# A minibinder against ribonuclease VapC

## The starting design

The starting design was a 90-residue helical minibinder aimed at ribonuclease VapC from Intrasporangiaceae. All structures and binding outcomes here were computed rather than measured.

Target: MIVLDASALVDVLVDAPTRLSIEEHLRSADEVLAPELLLIEAASALWRLQRGDLLTEADASEGVSALQRFPVTLVSHDLLLDHAWQLRHSHRITDAFYVALAAHLRVPLLTTDYRLARGVAGVSVISIA

Starting binder: SKKLSSKDQQEILKELIDLLISRGKKIDDVEEVMDKFIDARKEKGYDGEVSPYAALKFAKNFIYKKGDLDDDDLSEDEILAIFKKKLQEQ

Backbone model:
């Protein structure tokens, strides 16, 4: 099992140079999991990239379509909230849900966001850059 | 589609650094930071023209690695606005 953060998912959705390395890790995992907020963060990132002219409207729309079909098991936030709250001094609260899930399952967290990778204690982080 | 040259990427980084300094971030040697950016890009094979998204991801990770940025230093929207301005100049 592996926990997927939004930064790594967005790289797959927009076919970034890191895509193949990310997909190799995902293919090796029995199951890919994330907090429910994964969908919100990925969609927000795609919209932000379109507004910034880093993605065309067509590419952003294709990214959302791929997001809707992405094989990921979403974990309810109410199961993670108490642990995520305990992490608020070390992480942004949204990042804390991913860290809490990875810690609970005792599985790696897959990310391309250096901010998330640098502050994680007690969780194995696969940081692709 | 559009690409960003090595020069474009260096100019963007300089603008991001200047913005950080204007907000009180202490950066002792900007020339050294720029030299490290150039070297890091070369090591990753990014020293030519790259997609805007690749340039964005590299610049963000470089800044976050060099500076301990939080939500109050530079927002995602501010970084994107600088990239958008550079792309419009083409």
């Amino acid at each position: 099992m592996i926990v997927l953060d939004a930064s790594a998912l967005v790289d797959v959705l927009v076919d970034a140079p890191t895509r193949l390395s990310i997909e190799e890790h995902l293919r090796s995992a029995d199951e890919v999991l994330a907090p429910e907020l994964l969908l919100i963060e990925a969609a927000s990132a795609l919209w932000r990239l379109q507004r910034g002219d880093l993605l065309t409207e067509a590419d952003a729309s294709e990214g959302v379509s791929a997001l809707q079909r992405f094989p990921v098991t979403l974990v309810s936030h109410d199961l993670l909230l108490d642990h995520a709250w305990q992490l608020r001094h070390s992480h942004r609260i949204t990042d804390a849900f991913y860290v809490a899930l990875a810690a609970h399952l005792r599985v790696p967290l897959l990310t391309t966001d250096y901010r998330l990778a640098r502050g994680v204690a007690g969780v194995s982080v696969i940081s692709i850059a | 589609s559009k690409k960003l040259s090595s020069k474009d990427q260096q100019e963007i980084l300089k603008e991001l650094i200047d913005l950080l300094i204007s907000r009180g971030k202490k950066i002792d040697d900007v020339e050294e930071v720029m030299d490290k950016f150039i070297d890091a890009r070369k090591e990753k094979g990014y020293d030519g023209e790259v997609s805007p998204y690749a340039a964005l991801k590299f610049a963000k990770n470089f800044i976050y690695k060099k500076g301990d940025l939080d939500d109050d230093d530079l927002s995602e929207d501010e970084i994107l606005a600088i990239f958008k301005k550079k792309l419009q100049e083409q």

Binder helices 3 and 4 formed most of the interface. On helix 3, Tyr53 lay among the target's Val10, Val14, Ala16 and Leu49, and both it and Lys57 bonded to the target's Asp11. Helix 4 ran along the target's stretch from Arg48 to Leu54. Between these helices, an acidic loop paired with the target's Arg92 and Arg118.

Each step made one or more swaps in the template, meaning the best binder so far, and was compared with it.

## Helix 3 between Leu54 and Tyr114

Step 1 combined Ser6→Ala and Leu56→Tyr, and the thing to know is that predicted binding became much stronger. Leu56 had touched only the target's Leu54, whereas the larger ring also reached Leu49. Position 6 had no steady contact either way, so fuller cover of these leucines is the likelier cause, though neither swap was tested alone. This became the template.

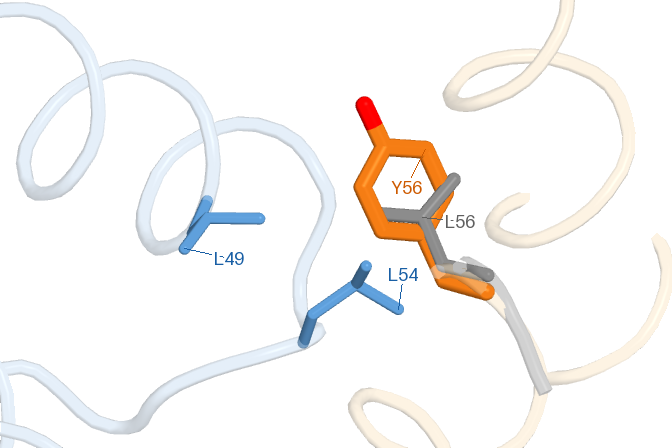
Leu56→Tyr beside the target's Leu49 and Leu54, with the old side chain gray, the new one orange and target residues blue. Dashes in these pictures mark polar contacts in a single prediction; the text counts only contacts that most of the models share.

Predicted binding after step 2, Asn61→Glu with Leu69→Gln, was reduced. Glu61 kept a hydrogen bond to the target's Tyr114 backbone but lost the one to Thr112, and brought a negative charge near Asp113. Gln69 lost the backbone bond to the target's Arg118, and binder Asp68 lost its salt bridge there. The template stayed.

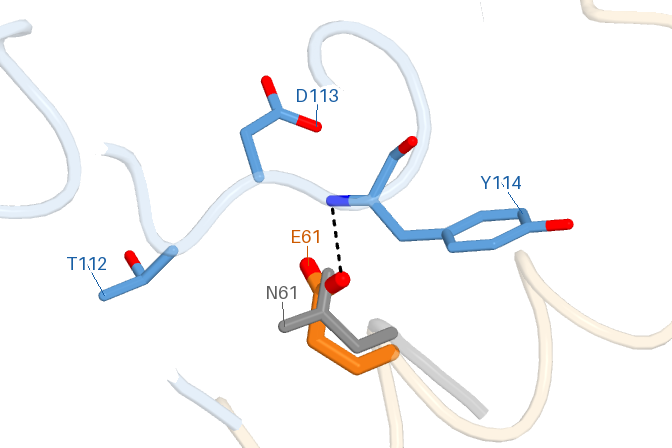
Asn61→Glu with the target's Thr112, Asp113 and Tyr114.

## Helix 4 and the Arg48–Leu54 stretch

Step 3, Glu78→Asp, was predicted to preserve affinity. Neither side chain made steady contact with the target, and the charge was the same. The swap was not kept.

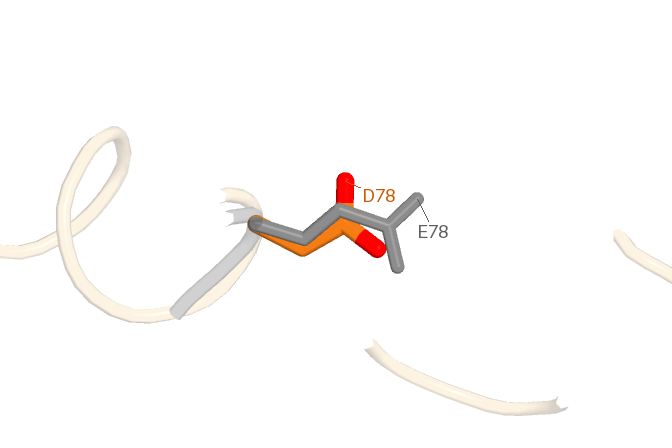
Glu78→Asp, with no target residue near enough to draw.

Step 4 made Glu76→Gln, Phe83→His and Leu87→Asp, which greatly weakened the modelled interaction. The variant could not be placed reliably, so its contacts are unknown. Glu76 had bridged the target's Arg48 and Arg115, and Leu87 had rested against Asp53. Neutralizing one and putting an acid beside an acid at the other could both have hurt. The template stayed.

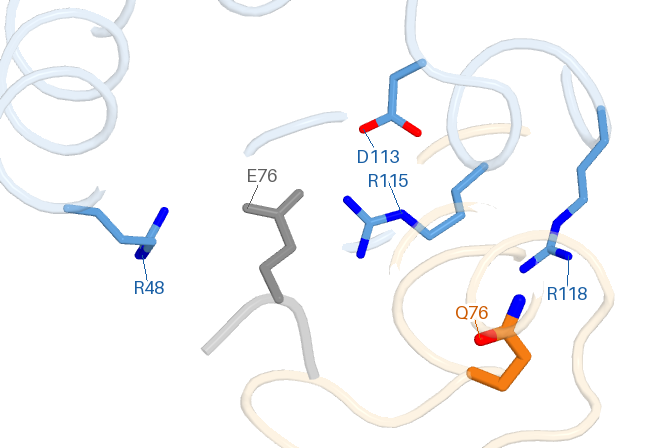
Glu76→Gln, laid onto the earlier design's pose, with the target's Arg48, Asp113, Arg115 and Arg118.

Binding after step 5, Leu80→Glu with Leu87→Asn, was computed to be sharply reduced. Glu80 gained a salt bridge to the target's Arg48, and Asn87 a hydrogen bond to the Asp53 backbone. These polar bonds apparently did not repay the loss of two leucines, perhaps because polar groups must shed water to enter an interface. Both swaps were dropped.

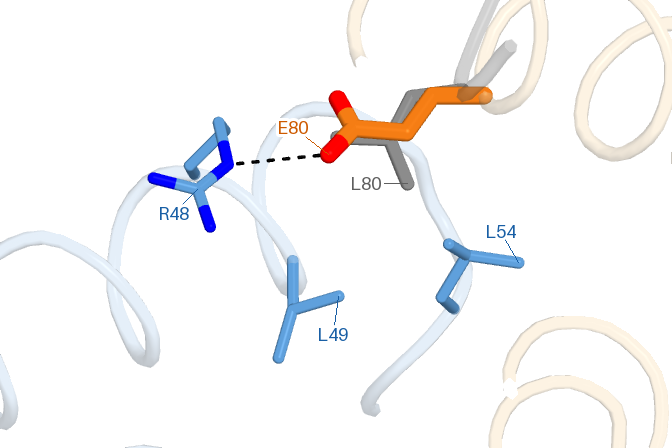
Leu80→Glu with the target's Arg48, Leu49 and Leu54.

Step 6, with Lys44→Trp, Tyr46→Val and Lys84→Tyr, was predicted to leave affinity about the same. Trp44 traded a hydrogen bond to the target's Ala129 backbone for contact with Pro17, Thr18 and Ala129, while Val46 still met Pro17. Tyr84 stayed against the target's Gly52 and Asp53 but lost the bond to Arg51. Added packing may have offset lost hydrogen bonds, including those of binder Asn61. Nothing was carried forward.

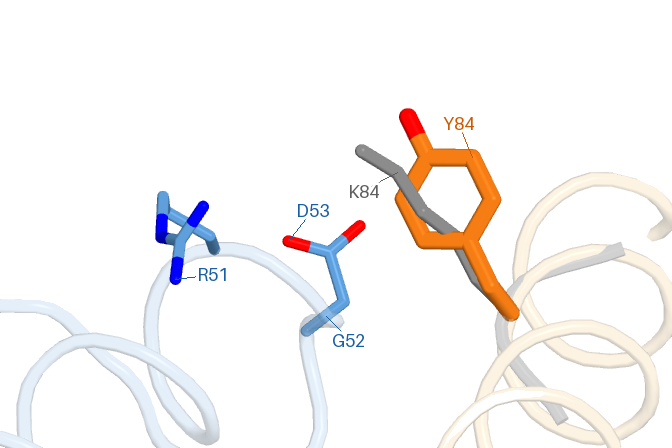
Lys84→Tyr with the target's Arg51, Gly52 and Asp53.

The thing to know about step 7, Leu80→Ile, is that it strengthened the predicted interaction. Isoleucine kept the contacts with the target's Arg48 and Leu54 and added Gly52. The two side chains are equal in size, so the gain probably came from shape, with the earlier branch fitting the space beside the glycine. This became the template.

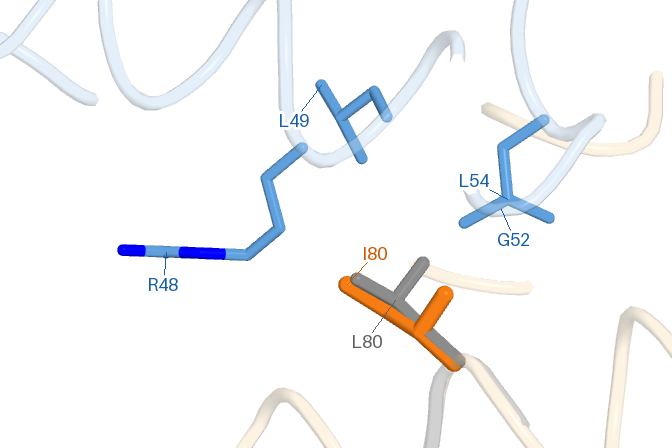
Leu80→Ile with the target's Arg48, Leu49, Gly52 and Leu54.

Modelled binding after step 8, Leu69→Ile, Asp70→Ser and Ile80→Glu, was reduced. Ile69 retained the backbone bond to the target's Arg118, and position 70 was marginal throughout. Glu80 lost the target's Gly52 and Leu54, and its new salt bridge to Arg48 came as binder Glu76 lost its own. It seemed to exchange one ion pair for another while giving up nonpolar contact. The template stayed.

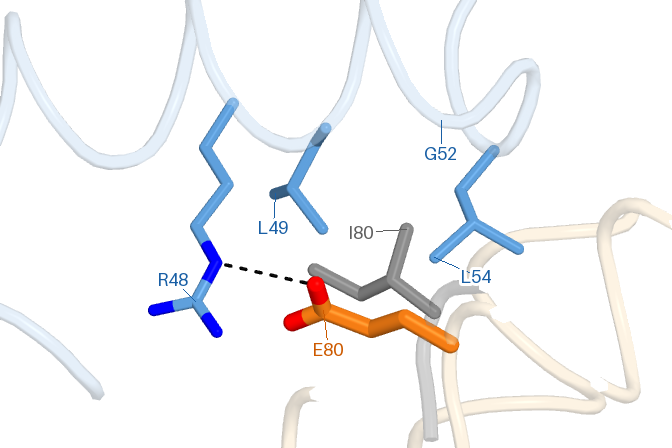
Ile80→Glu with the target's Arg48, Leu49, Gly52 and Leu54.

## The Tyr114 edge and neighboring contacts

Step 9, Lys65→Pro with Lys66→Val, was expected to preserve affinity. Proline, like lysine, lay against the target's Tyr114, and binder Tyr64 picked up contact with that ring as Asn61 lost it. Position 66 made no steady contact. The pair was not kept.

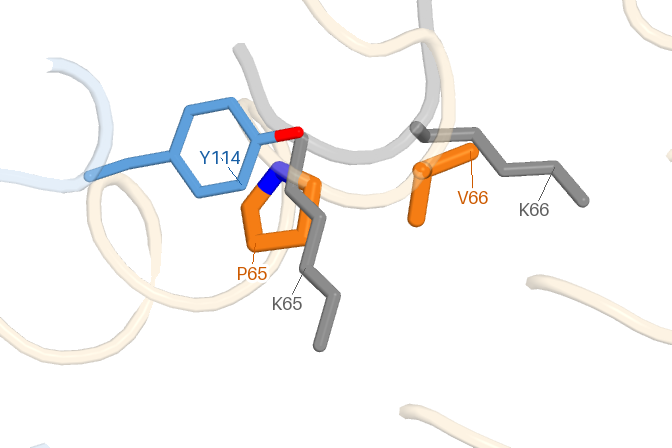
Lys65→Pro and Lys66→Val with the target's Tyr114.

Step 10 made Lys65→Pro alone, and this weakened the predicted interaction. Here proline had no steady contact, binder Asn61 lost its bond to the target's Thr112, and binder Tyr64 no longer lay against Arg115. Proline lacks a backbone NH and may have disturbed the helix end. Val66 apparently compensated in step 9, though its contacts do not show how. The template stayed.

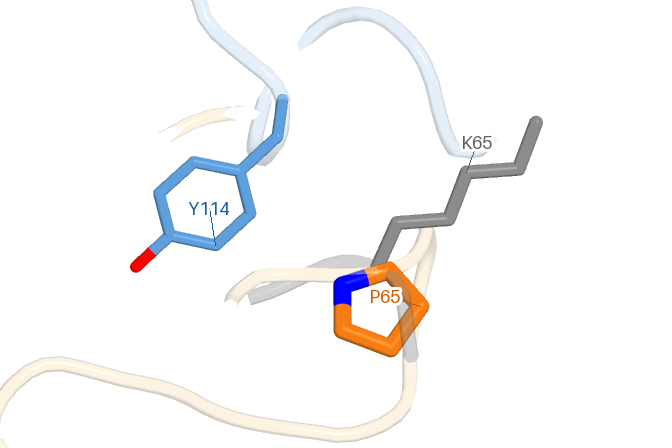
Lys65→Pro with the target's Tyr114.

Predicted binding after step 11, Lys65→Asp with Ile80→Leu, fell steeply. Asp65 still touched the target's Tyr114, but Leu80 gave up Gly52, and binder Pro52 and Phe83 both left the target's Leu54. Undoing step 7 probably explains part of the loss, and the charge reversal at 65 may have added to it. Both swaps were dropped.

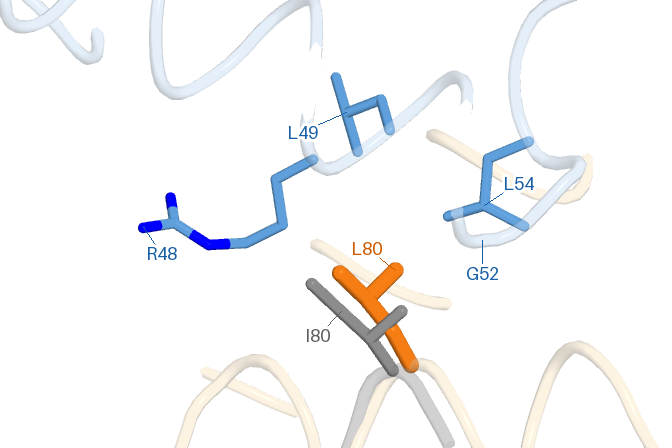
Ile80→Leu with the target's Arg48, Leu49, Gly52 and Leu54.

Step 12, Leu69→Ala with Phe83→His, was predicted to reduce affinity greatly. Ala69 lost the backbone bond to the target's Arg118. His83 kept Leu54 and added a hydrogen bond to the target's Asp53 backbone, but offered a more polar ring to a greasy partner. Either swap could have been responsible, and neither was kept.

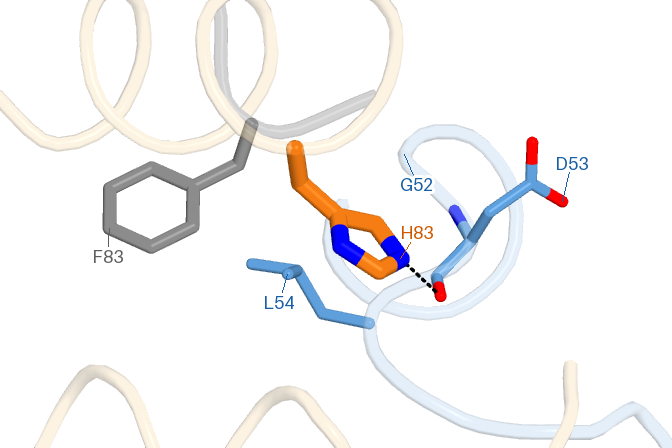
Phe83→His with the target's Gly52, Asp53 and Leu54.

## Around Pro17 and Asp11

The thing to know about step 13, Asp29→Ser, Val30→Pro and Tyr46→Leu, is that it strengthened the modelled interaction. Positions 29 and 30 had no steady contact, and Leu46 met the target's Pro17 as tyrosine had. Binder Lys57 gained some packing against the target's Thr112, but the contacts do not really explain the gain. All three swaps entered the template.

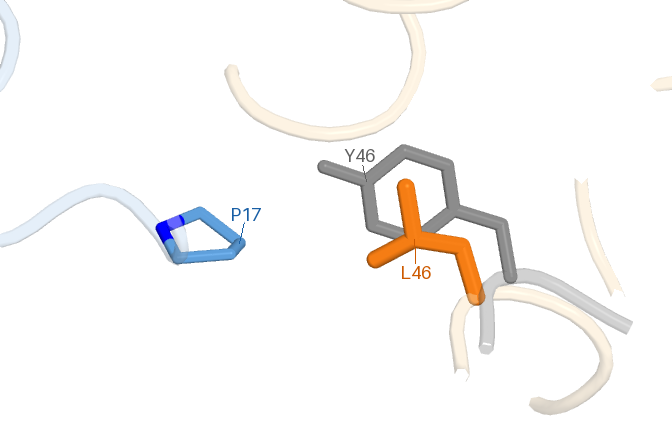
Tyr46→Leu with the target's Pro17.

Computed binding after step 14, Lys57→Phe, was reduced. Lysine had made a salt bridge to the target's Asp11 and a hydrogen bond to Thr112. The ring touched both, plus Thr18 and Ala129, but could form neither bond. Covering a carboxylate without pairing it probably cost more than the wider contact earned. Lys57 stayed.

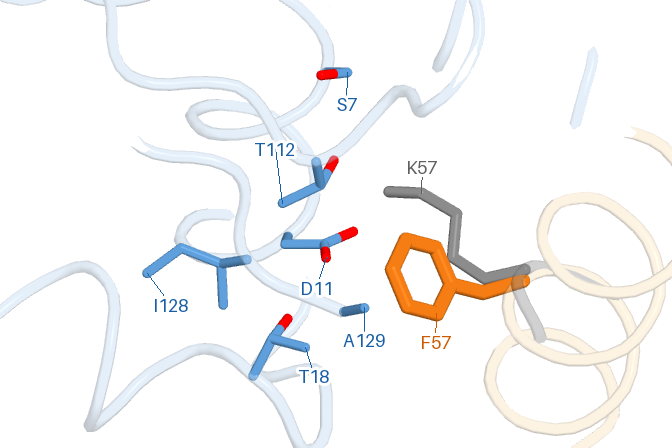
Lys57→Phe with the target's Ser7, Asp11, Thr18, Thr112, Ile128 and Ala129.

Step 15, with Leu46→Met, Lys57→His and Asn61→Pro, was predicted to lower affinity sharply. Met46 still met the target's Pro17. His57 hydrogen-bonded to the target's Asp11 and Thr112, but the salt bridge was gone. Pro61 lost both of asparagine's bonds to the target backbone and may also have strained helix 3. The template stayed.

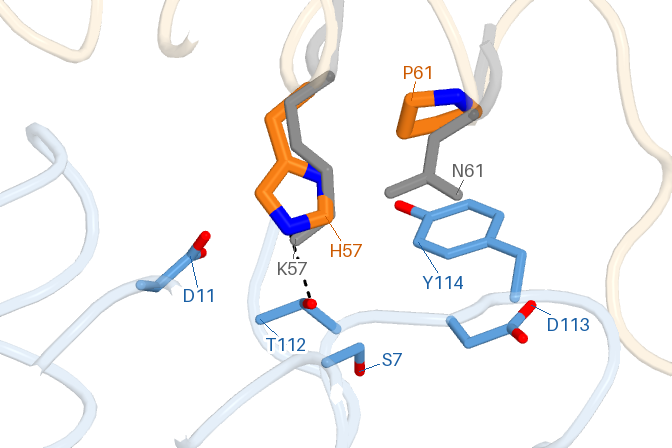
Lys57→His and Asn61→Pro with the target's Ser7, Asp11, Thr112, Asp113 and Tyr114.

Step 16 made Pro52→Leu, Tyr53→Leu and Lys84→Arg, and greatly weakened the predicted interaction. Leu52 still touched the target's Leu54, while Arg84 exchanged a bond to the Arg51 backbone for a salt bridge with Asp53. Leu53, smaller and without a hydroxyl, lost the bond to the target's Asp11 and contact with Ala16 and Leu55. That made it the leading suspect, though it was not isolated. None was kept.

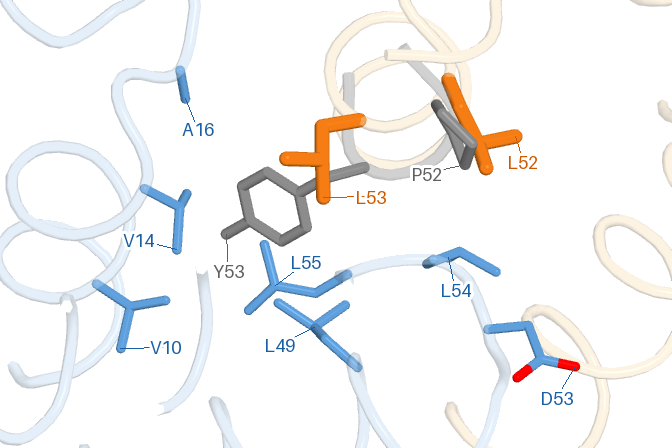
Tyr53→Leu and Pro52→Leu with the target's Val10, Val14, Ala16, Leu49, Asp53, Leu54 and Leu55.

## The arginines around Arg115

Modelled binding after step 17, Tyr64→His, was reduced. Tyrosine had both hydrogen-bonded to the target's Arg115 and lain against it, a pairing that suits an aromatic ring and a cation. The shorter histidine only grazed Tyr114, Arg115 and Arg118, and presumably lacked the reach. Tyr64 stayed.

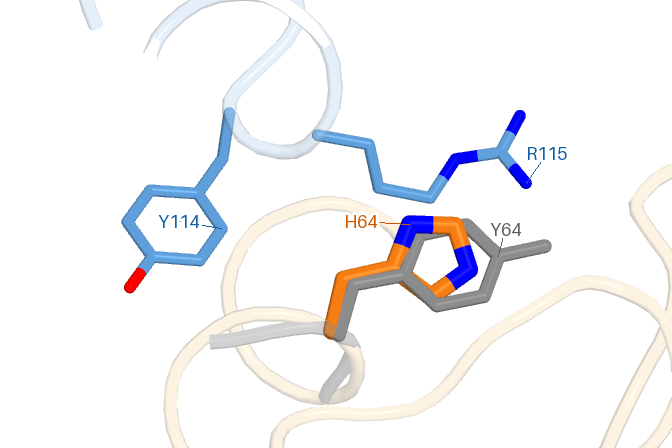
Tyr64→His with the target's Tyr114 and Arg115.

Step 18, with Ser1→His, Asp71→Gln and Asp77→Gln, was predicted to reduce affinity. His1 gained contact with the target's Thr56. However, Gln71 lost the salt bridges to the target's Arg92 and Arg115, and Gln77 the one to Arg48. Neutral amides were probably poor substitutes for acids on so basic a surface. The template stayed.

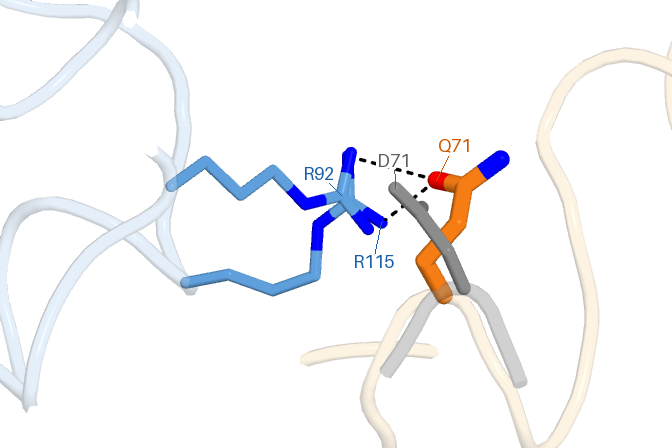
Asp71→Gln with the target's Arg92 and Arg115.

## The final design

The best design was the template from step 13, carrying Ser6→Ala, Asp29→Ser, Val30→Pro, Tyr46→Leu, Leu56→Tyr and Leu80→Ile. Its interface was modelled with confidence, and it was predicted to bind far better than the starting design.

Final binder: SKKLSAKDQQEILKELIDLLISRGKKIDSPEEVMDKFIDARKEKGLDGEVSPYAAYKFAKNFIYKKGDLDDDDLSEDEIIAIFKKKLQEQ

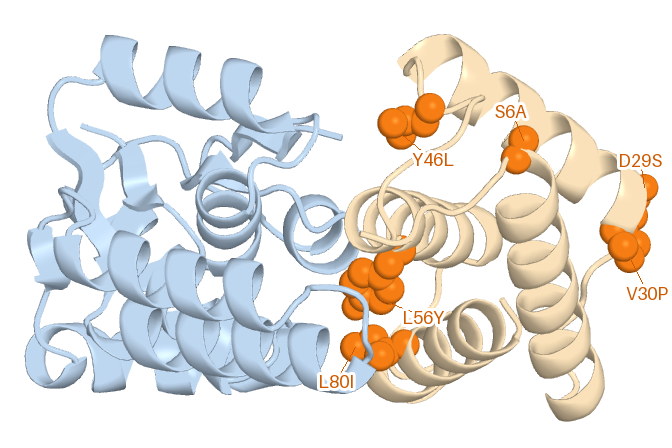
The whole final complex, with the target pale blue, the binder pale orange and side chains that differ from the start as orange spheres.

## What the target wants

The predictions favored well-fitted nonpolar cover around the target's Leu49, Gly52 and Leu54, supplied by binder Tyr53, Tyr56, Ile80 and Phe83, with Leu87 alongside. Isoleucine's advantage over leucine at 80 was shown by a single swap. Variants with polar residues at 80, 83 or 87 all fared worse, even with new bonds, though each carried other swaps.

Around that patch, the predictions favored specific polar partners on the binder. Lys57 and the Tyr53 hydroxyl served the target's Asp11, Asn61 its Thr112 and Tyr114 backbone, and Tyr64 its Arg115. Binder acids at 68, 71, 76 and 77 answered the target's arginines, and leucine or isoleucine at 69 kept the backbone bond to Arg118.

The predictions argued against removing the positive charge at 57, shrinking the tyrosines or neutralizing those acids. They also suggested avoiding new acids near the target's Asp53 or Asp113, and treating new prolines in helix 3 with caution.